# Substitutions in a minibinder against a YCII-related protein

The target was a YCII-related domain-containing protein from Bacillales, and the sequence used may represent a single domain of it.

Target sequence: MKYFAVFLPMLDKEKSQKYRENHLDYLETKRKEGKIFLNGKFSDGAGGLVIYYVETIEEVTKLVHEDPYVIEKARGYEIHEWEMVGLQKD

The binding site combined a charged helix with neighboring strands and loops. The binder was a helical miniprotein of 90 residues.

Starting binder sequence: SKYSKEEMMEYADRIDALVYELADRAEKLDTSNEEEVRELEELADKIIAEYERMLEIFGEEEIKKYIGLYIMLRSKENFARIMREKLANR

Backbone model:
């Protein structure tokens, strides 16, 4: 299992408003499947960030293309494998 | 500008279909299947070529006026190059 940071930059503000609930429902479904570590939006309006927890870049690429925001072209995407370093006791 | 955002998005949609196909087939790939490996290498090369053709048709600076579109196109090309290298090193 790996972490993938997916930036969802704004493409279309009206479509982003229109499909927001579909997008959030999609993310909740994938979270229940254990495939999302974290998600949120940038406060400056740049877009959203989703951290996927999956095995391969093939898998996350497929998941990103199934996101209503990407399907409807409300958002673009940028995918990077993320080697997470956080607060550790060691 | 000679091109609408919508015209460029429609071209990006065709590349998008190829990216999803590559991701889906690569996720299911048995790497001992030499014919499928060759077909996926060709698909990755086609995605890169279509990205380069889009740059030639529309112009990189024109595409960059829509930063979310440019980011997404770079991500499609990057995925194809990652997969091309991964398939070559199987």
């Amino acid at each position: 299992m790996k972490y993938f940071a997916v930036f969802l930059p704004m493409l279309d503000k009206e479509k982003s408003q229109k499909y927001r609930e579909n997008h959030l429902d999609y993310l909740e479904t994938k979270r229940k499947e254990g495939k999302i570590f974290l998600n949120g939006k940038f406060s400056d309006g740049a877009g959203g960030l989703v951290i996927y927890y999956v095995e391969t870049i093939e898998e996350v690429t497929k998941l990103v293309h199934e996101d209503p925001y990407v399907i409807e072209k409300a958002r673009g995407y940028e995918i990077h494998e993320w080697e997470m370093v956080g607060l550790q006791k060691d | 500008s000679k091109y609408s955002k919508e015209e460029m998005m429609e071209y990006a949609d065709r590349i998008d279909a190829l990216v999803y196909e590559l991701a889906d087939r690569a996720e299911k790939l048995d790497t001992s299947n030499e014919e499928e490996v060759r077909e996926l290498e060709e698909l990755a090369d086609k995605i890169i070529a279509e990205y380069e053709r889009m740059l030639e048709i529309f112009g990189e600076e024109e595409i960059k006026k829509y930063i979310g579109l440019y980011i997404m196109l770079r991500s499609k090309e990057n995925f194809a190059r990652i997969m091309r290298e991964k398939l070559a090193n199987r």

In the starting model, binder helix 1 reached from target loop residues L11 and K73 to the target helix carrying T61, K62, H65 and E66. Binder helix 4 ran from target P9, Y77 and E78 to target I57 and E58. All structures were computed, and each substitution's effect was inferred from how the predicted interface scored, without any measurement.

Every substitution was in the binder. Each mutant was compared with its parent, the best design up to that point.

## K5R/Y20F

K5R/Y20F scored below the parent. Binder K5 had hydrogen-bonded to the backbone of target L11, while binder Y20 had lain against target K62, H65 and E66 and hydrogen-bonded to the glutamate. The mutant could not be placed reliably. Phenylalanine lacks tyrosine's hydroxyl, so a lost hydrogen bond was a plausible cost, though K5R may also have contributed.

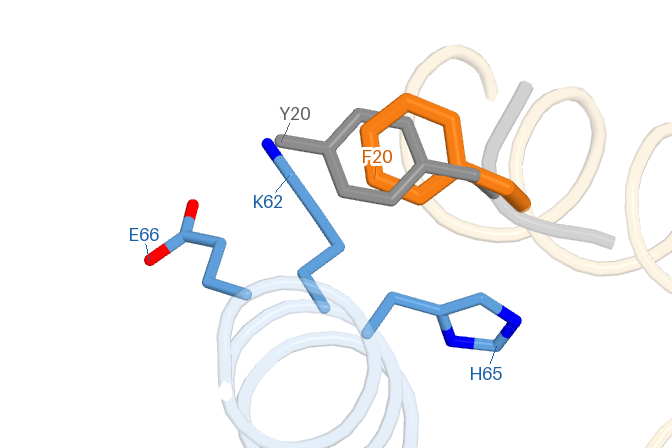
Y20F is shown with the old side chain in gray, the new one in orange, and target K62, H65 and E66 in blue. Here and below, any dashes link polar atoms that lie close in one sampled model; the text counts only contacts that most of the models share.

## A23H/K86H

A23H/K86H was predicted to be strongly deleterious. In the parent, binder A23 rested on target T61, and binder K86 formed a salt bridge with target E58. The new contacts were uncertain, but histidine could have been too bulky at the first position, and too short and weakly charged at the second.

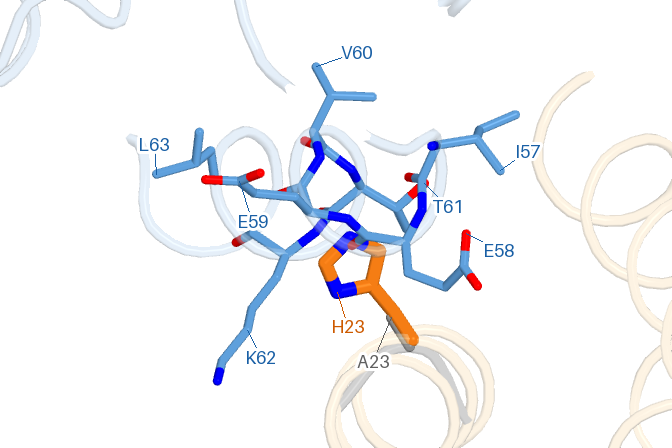
A23H is overlaid on the parent's pose beside target residues I57 through L63.

## M72P/N78R

The M72P/N78R mutant scored below the parent and gave no dependable binding geometry. Binder M72 had covered target G76 and Y77, whereas binder N78 had no steady partner. Proline lacks a backbone NH and may have distorted helix 4 while removing the methionine's packing, although this pair did not separate the two substitutions.

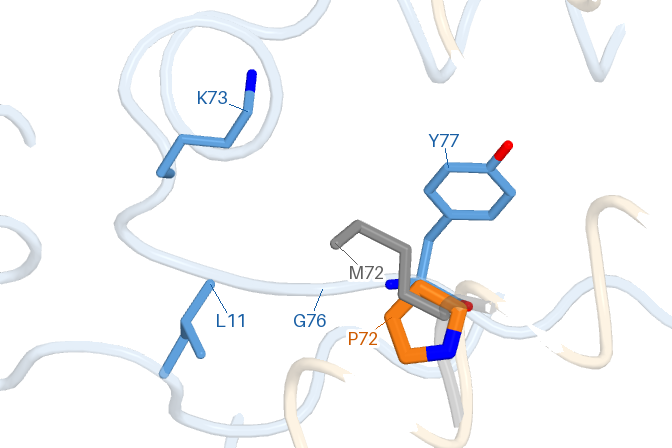
M72P is shown with target L11, K73, G76 and Y77.

## S75A/M83R

The prediction for S75A/M83R was deleterious. Binder S75 had touched target Y77 and hydrogen-bonded to its backbone, and binder M83 had leaned on target E58. Alanine's side chain cannot make that bond, which may explain part of the decline. Arginine could in principle pair with the glutamate, but the model was too uncertain to tell.

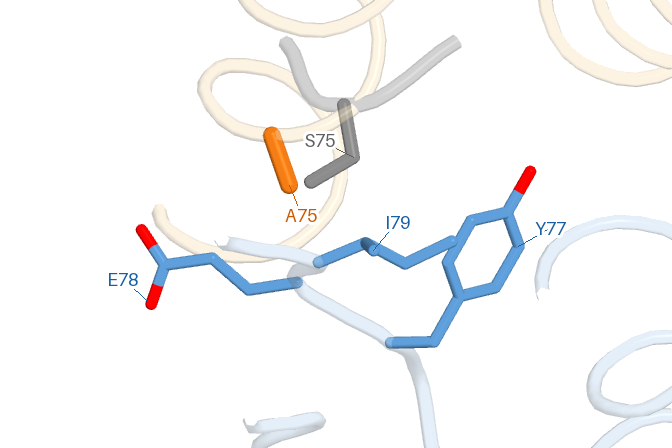
S75A appears beside target Y77, E78 and I79.

## V19A/A23V

V19A/A23V scored far below the parent. Binder V19 had only grazed target T61, H65 and Y77, and binder A23 had sat against target T61. The exchange moved a branched side chain one turn along helix 1, perhaps leaving a gap at one position and crowding the other. No reliable model of the complex was available to check this.

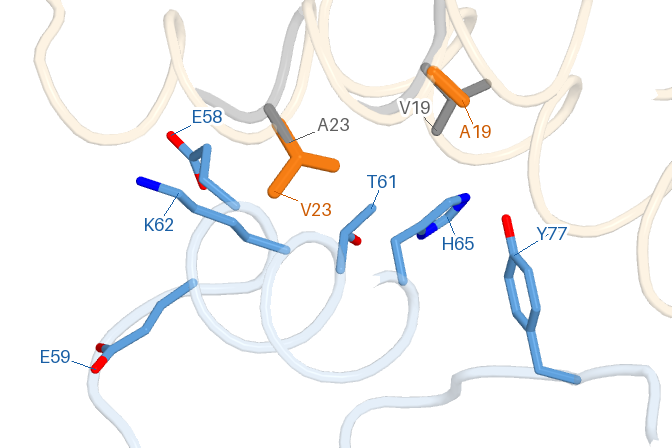
V19A and A23V are laid onto the parent's pose near target T61, K62, H65 and Y77.

## K5L/L69I

K5L/L69I was predicted to be deleterious. Both binder positions had faced target L11, with K5 bonding to its backbone and L69 brushing it. The mutant's placement was unresolved. Leucine cannot donate lysine's side-chain hydrogen bond, but the earlier K5R mutant kept a donor and also declined, so that loss alone did not explain both results.

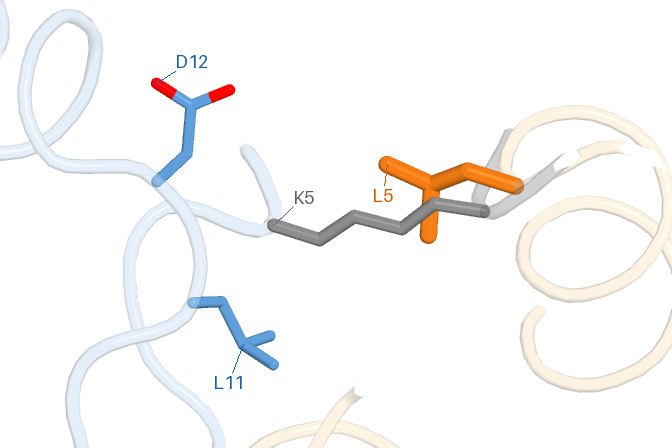
K5L is superimposed on the parent's pose with target L11 and D12.

## D13H/E27V

With D13H/E27V, the design scored below the parent. Binder D13 had formed a salt bridge with target K73. Binder E27 had formed another with target K62, while lying against the like-charged target E59. Although the new interface was poorly defined, giving up those bridges may have outweighed any relief from repulsion.

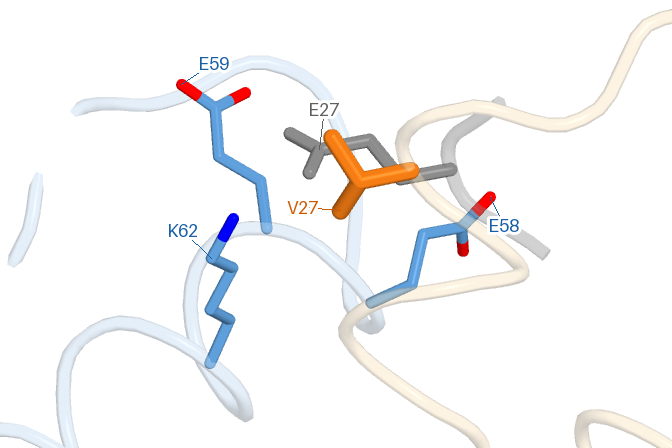
E27V is shown near target E58, E59 and K62.

## E27M/M72I

E27M/M72I also scored below the parent, and its contacts could not be assigned. Like valine, methionine at binder position 27 lacked the charge to pair with target K62. At binder position 72, a shorter, branched isoleucine may have fitted less well over target G76 and Y77. Either change could have been responsible.

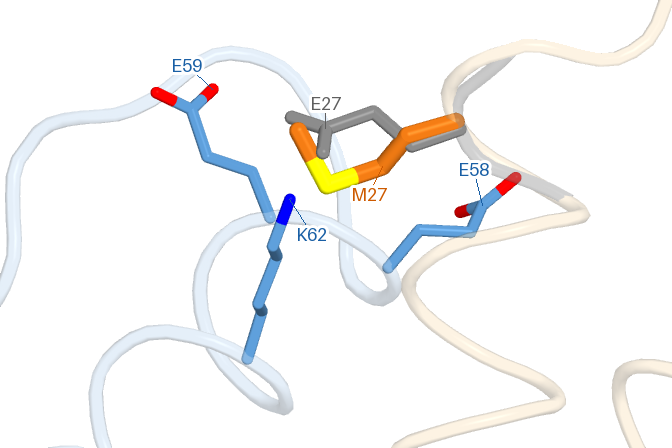
E27M is placed on the parent's pose beside target E58, E59 and K62.

## M9L/S75N

M9L/S75N scored far above the starting design and became the parent. Where binder S75 had bonded to the backbone of target Y77, N75 bonded to that of target I79 and lay along target Y77, E78 and I79. Asparagine's longer reach and amide group plausibly suited this strand's backbone.

Binder L9 kept methionine's contact with target K73 but lost the one with target L11. Elsewhere, binder K5 gained a salt bridge with target D12, and binder A23 and M72 gained packing against target K62 and K73, respectively. Binder K28 also no longer sat near the like-charged target K62. Neither substitution could be credited alone.

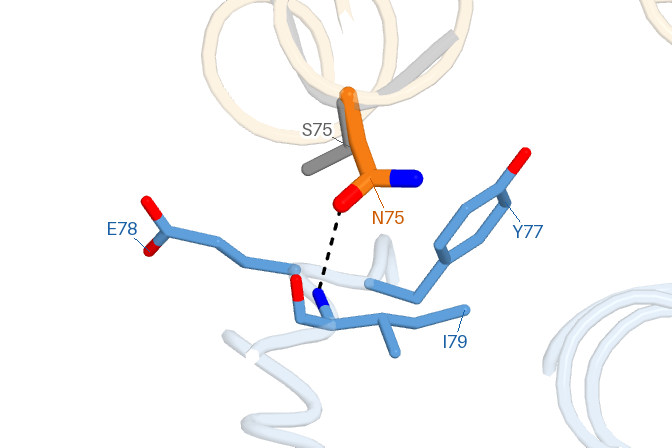
S75N is shown alongside target Y77, E78 and I79.

## L9E/I71E

A strongly deleterious effect was predicted for L9E/I71E. Binder L9 had contacted target K73, and binder I71 had nestled against target P9 and E78. No trustworthy arrangement emerged for the mutant. The glutamates probably sacrificed nonpolar packing, and the one at binder position 71 may have been repelled by target E78.

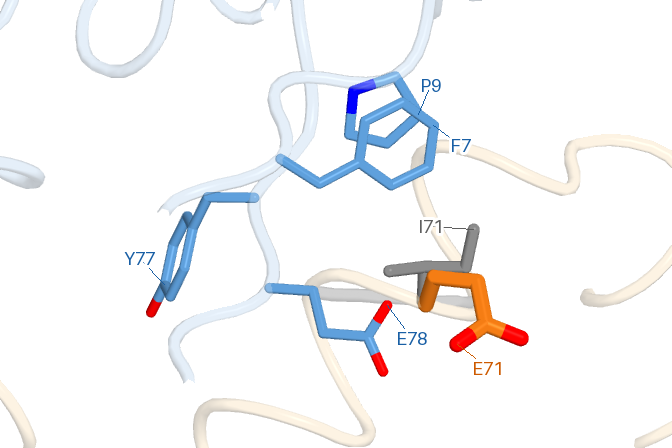
I71E is overlaid on the parent's pose with target F7, P9, Y77 and E78.

## A23Q/A26F

A23Q/A26F scored far below the parent. Binder A23 had been tucked against target E58, T61 and K62, while binder A26 had just reached target E58. Enlarging both alanines may have held helix 1 away from the target helix, though the prediction did not settle where the mutant sat.

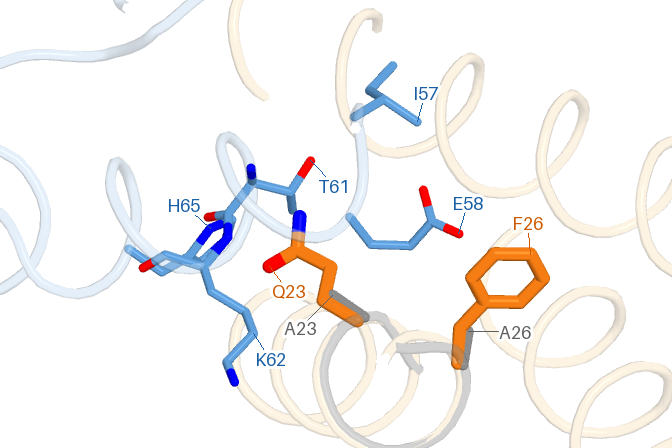
A23Q and A26F are laid onto the parent's pose near target I57, E58, T61, K62 and H65.

## A23I/K76L

A23I/K76L was predicted to be highly deleterious, and the complex was ill defined. Leucine could not keep the hydrogen bond from binder K76 to target Y77, and isoleucine added bulk where binder A23 had met target E58, T61 and K62. Histidine, valine, glutamine and isoleucine at position 23 had now all accompanied large declines, suggesting a tight space, although none was tested alone.

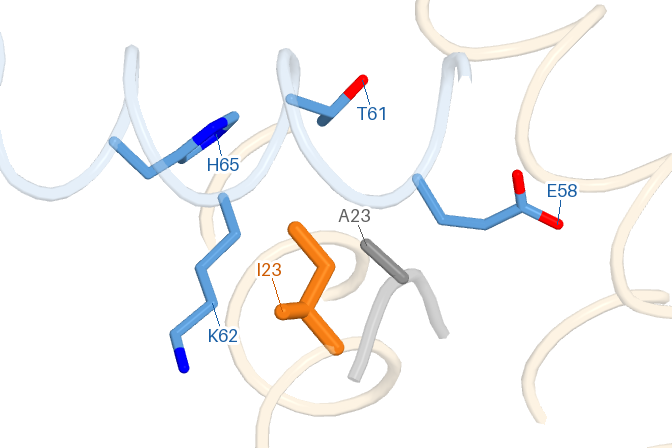
A23I appears with target E58, T61, K62 and H65.

## V19Y/N75R

The V19Y/N75R mutant scored far below the parent. Binder V19 had rested on target H65, and binder N75 had bonded to the backbone of target I79. The replacements could not be positioned with confidence. Tyrosine may have crowded the histidine, and arginine may have been too long to reproduce asparagine's fit along the strand.

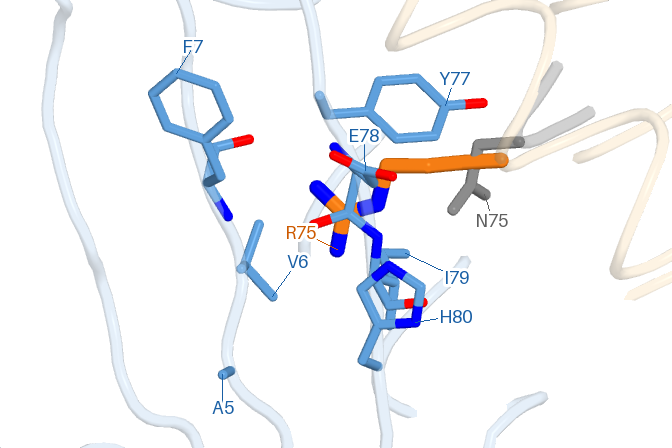
N75R is superimposed on the parent's pose near target F7, Y77, E78, I79 and H80.

## E77G/N78R

E77G/N78R was predicted to be beneficial, and both substitutions were carried forward. Neither original residue had a steady target contact, nor did binder G77. Binder R78, however, hydrogen-bonded to the backbone of target I79, while binder N75 lost its packing on that residue.

Arginine's reach offered a likely explanation, though an indirect effect of glycine remained possible. N78R had also been in the deleterious M72P/N78R mutant, which now pointed toward the proline as the problem there, with the caveat that the parents differed.

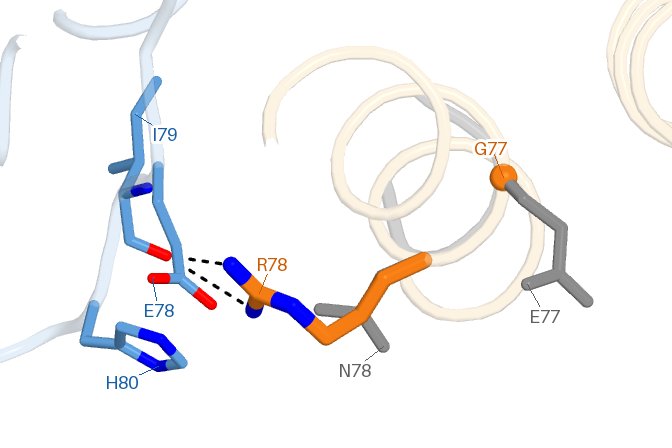
E77G and N78R are shown with target E78, I79 and H80.

## K76Q/A80G

K76Q/A80G scored above the parent and replaced it. Binder K76 had hydrogen-bonded to target Y77, which Q76 only skimmed, and binder position 80 had no steady contact before or after. The salt bridge from binder K5 to target D12 disappeared, as did the packing of binder L9 on target K73 and binder A23 on target K62. These contacts did not explain the improvement.

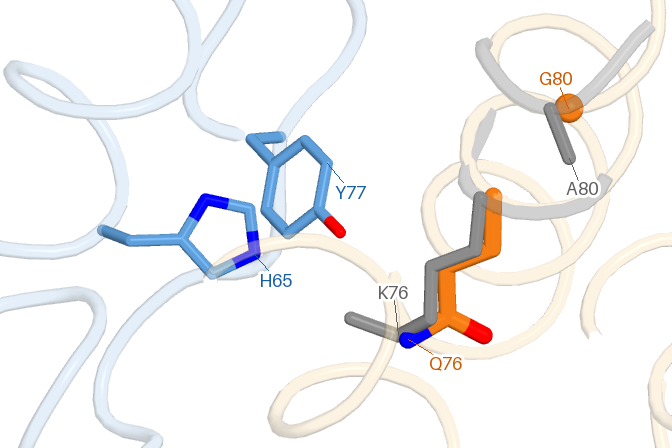
K76Q and A80G appear with target H65 and Y77.

## E27D/L69R

E27D/L69R scored far below the parent and was not kept. Aspartate preserved the charge of binder E27 but may have been too short to bridge to target K62. Arginine introduced a charge where binder L69 had lightly touched the nonpolar target L11. Without a credible model of the complex, the two effects could not be weighed.

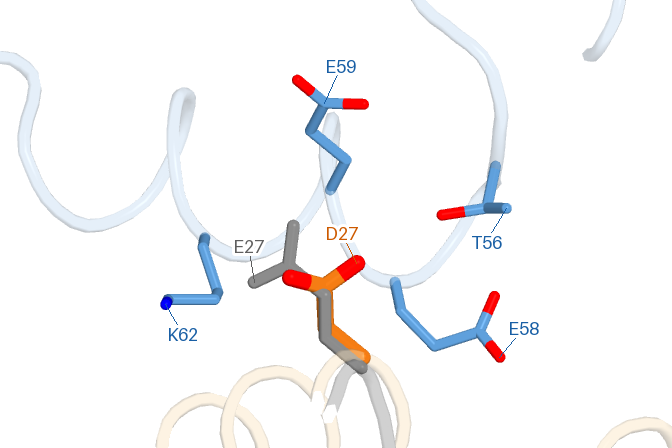
E27D is overlaid on the parent's pose beside target T56, E58, E59 and K62.

## The final design: M9L/S75N/K76Q/E77G/N78R/A80G

The best design carried these six substitutions, scored far above the start and had a confidently predicted interface.

Final binder sequence: SKYSKEEMLEYADRIDALVYELADRAEKLDTSNEEEVRELEELADKIIAEYERMLEIFGEEEIKKYIGLYIMLRNQGRFGRIMREKLANR

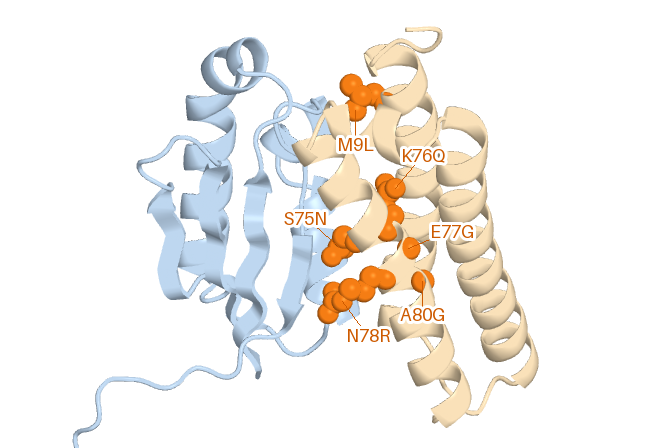
The whole final complex is shown with the target in pale blue, the binder in pale orange and side chains that differ from the start as orange spheres.

## What the predictions favored

On binder helix 1, the predictions favored acidic side chains facing lysines: binder D13 and D16 paired with target K73, and binder D24 and E27 with target K62. Binder D16 also hydrogen-bonded to target H65 and Y77, while binder Y20 supplied a ring for packing and a hydroxyl for target E66. Compact nonpolar residues, binder V19 and especially A23, fitted against the target helix. Binder K5 and L9 met target L11 through a backbone hydrogen bond and packing, respectively.

On binder helix 4, they favored polar side chains able to reach the target strand. Binder N75 and R78 bonded to the backbone of target I79, with the arginine also reaching target H80. Binder R74 and K86 supplied positive charges for target E78 and E58, respectively. Nonpolar packing came from binder I71 and M72 around target P9 and Y77, and from binder F79 and M83 around target I57, E58 and T61.

Because substitutions came in pairs, the warnings remained inferences. The most consistent was against enlarging binder A23. The predictions also disfavored mutants that shortened or neutralized binder E27, made binder positions 9 and 71 acidic, put proline or isoleucine at binder position 72, or put alanine or arginine at binder position 75.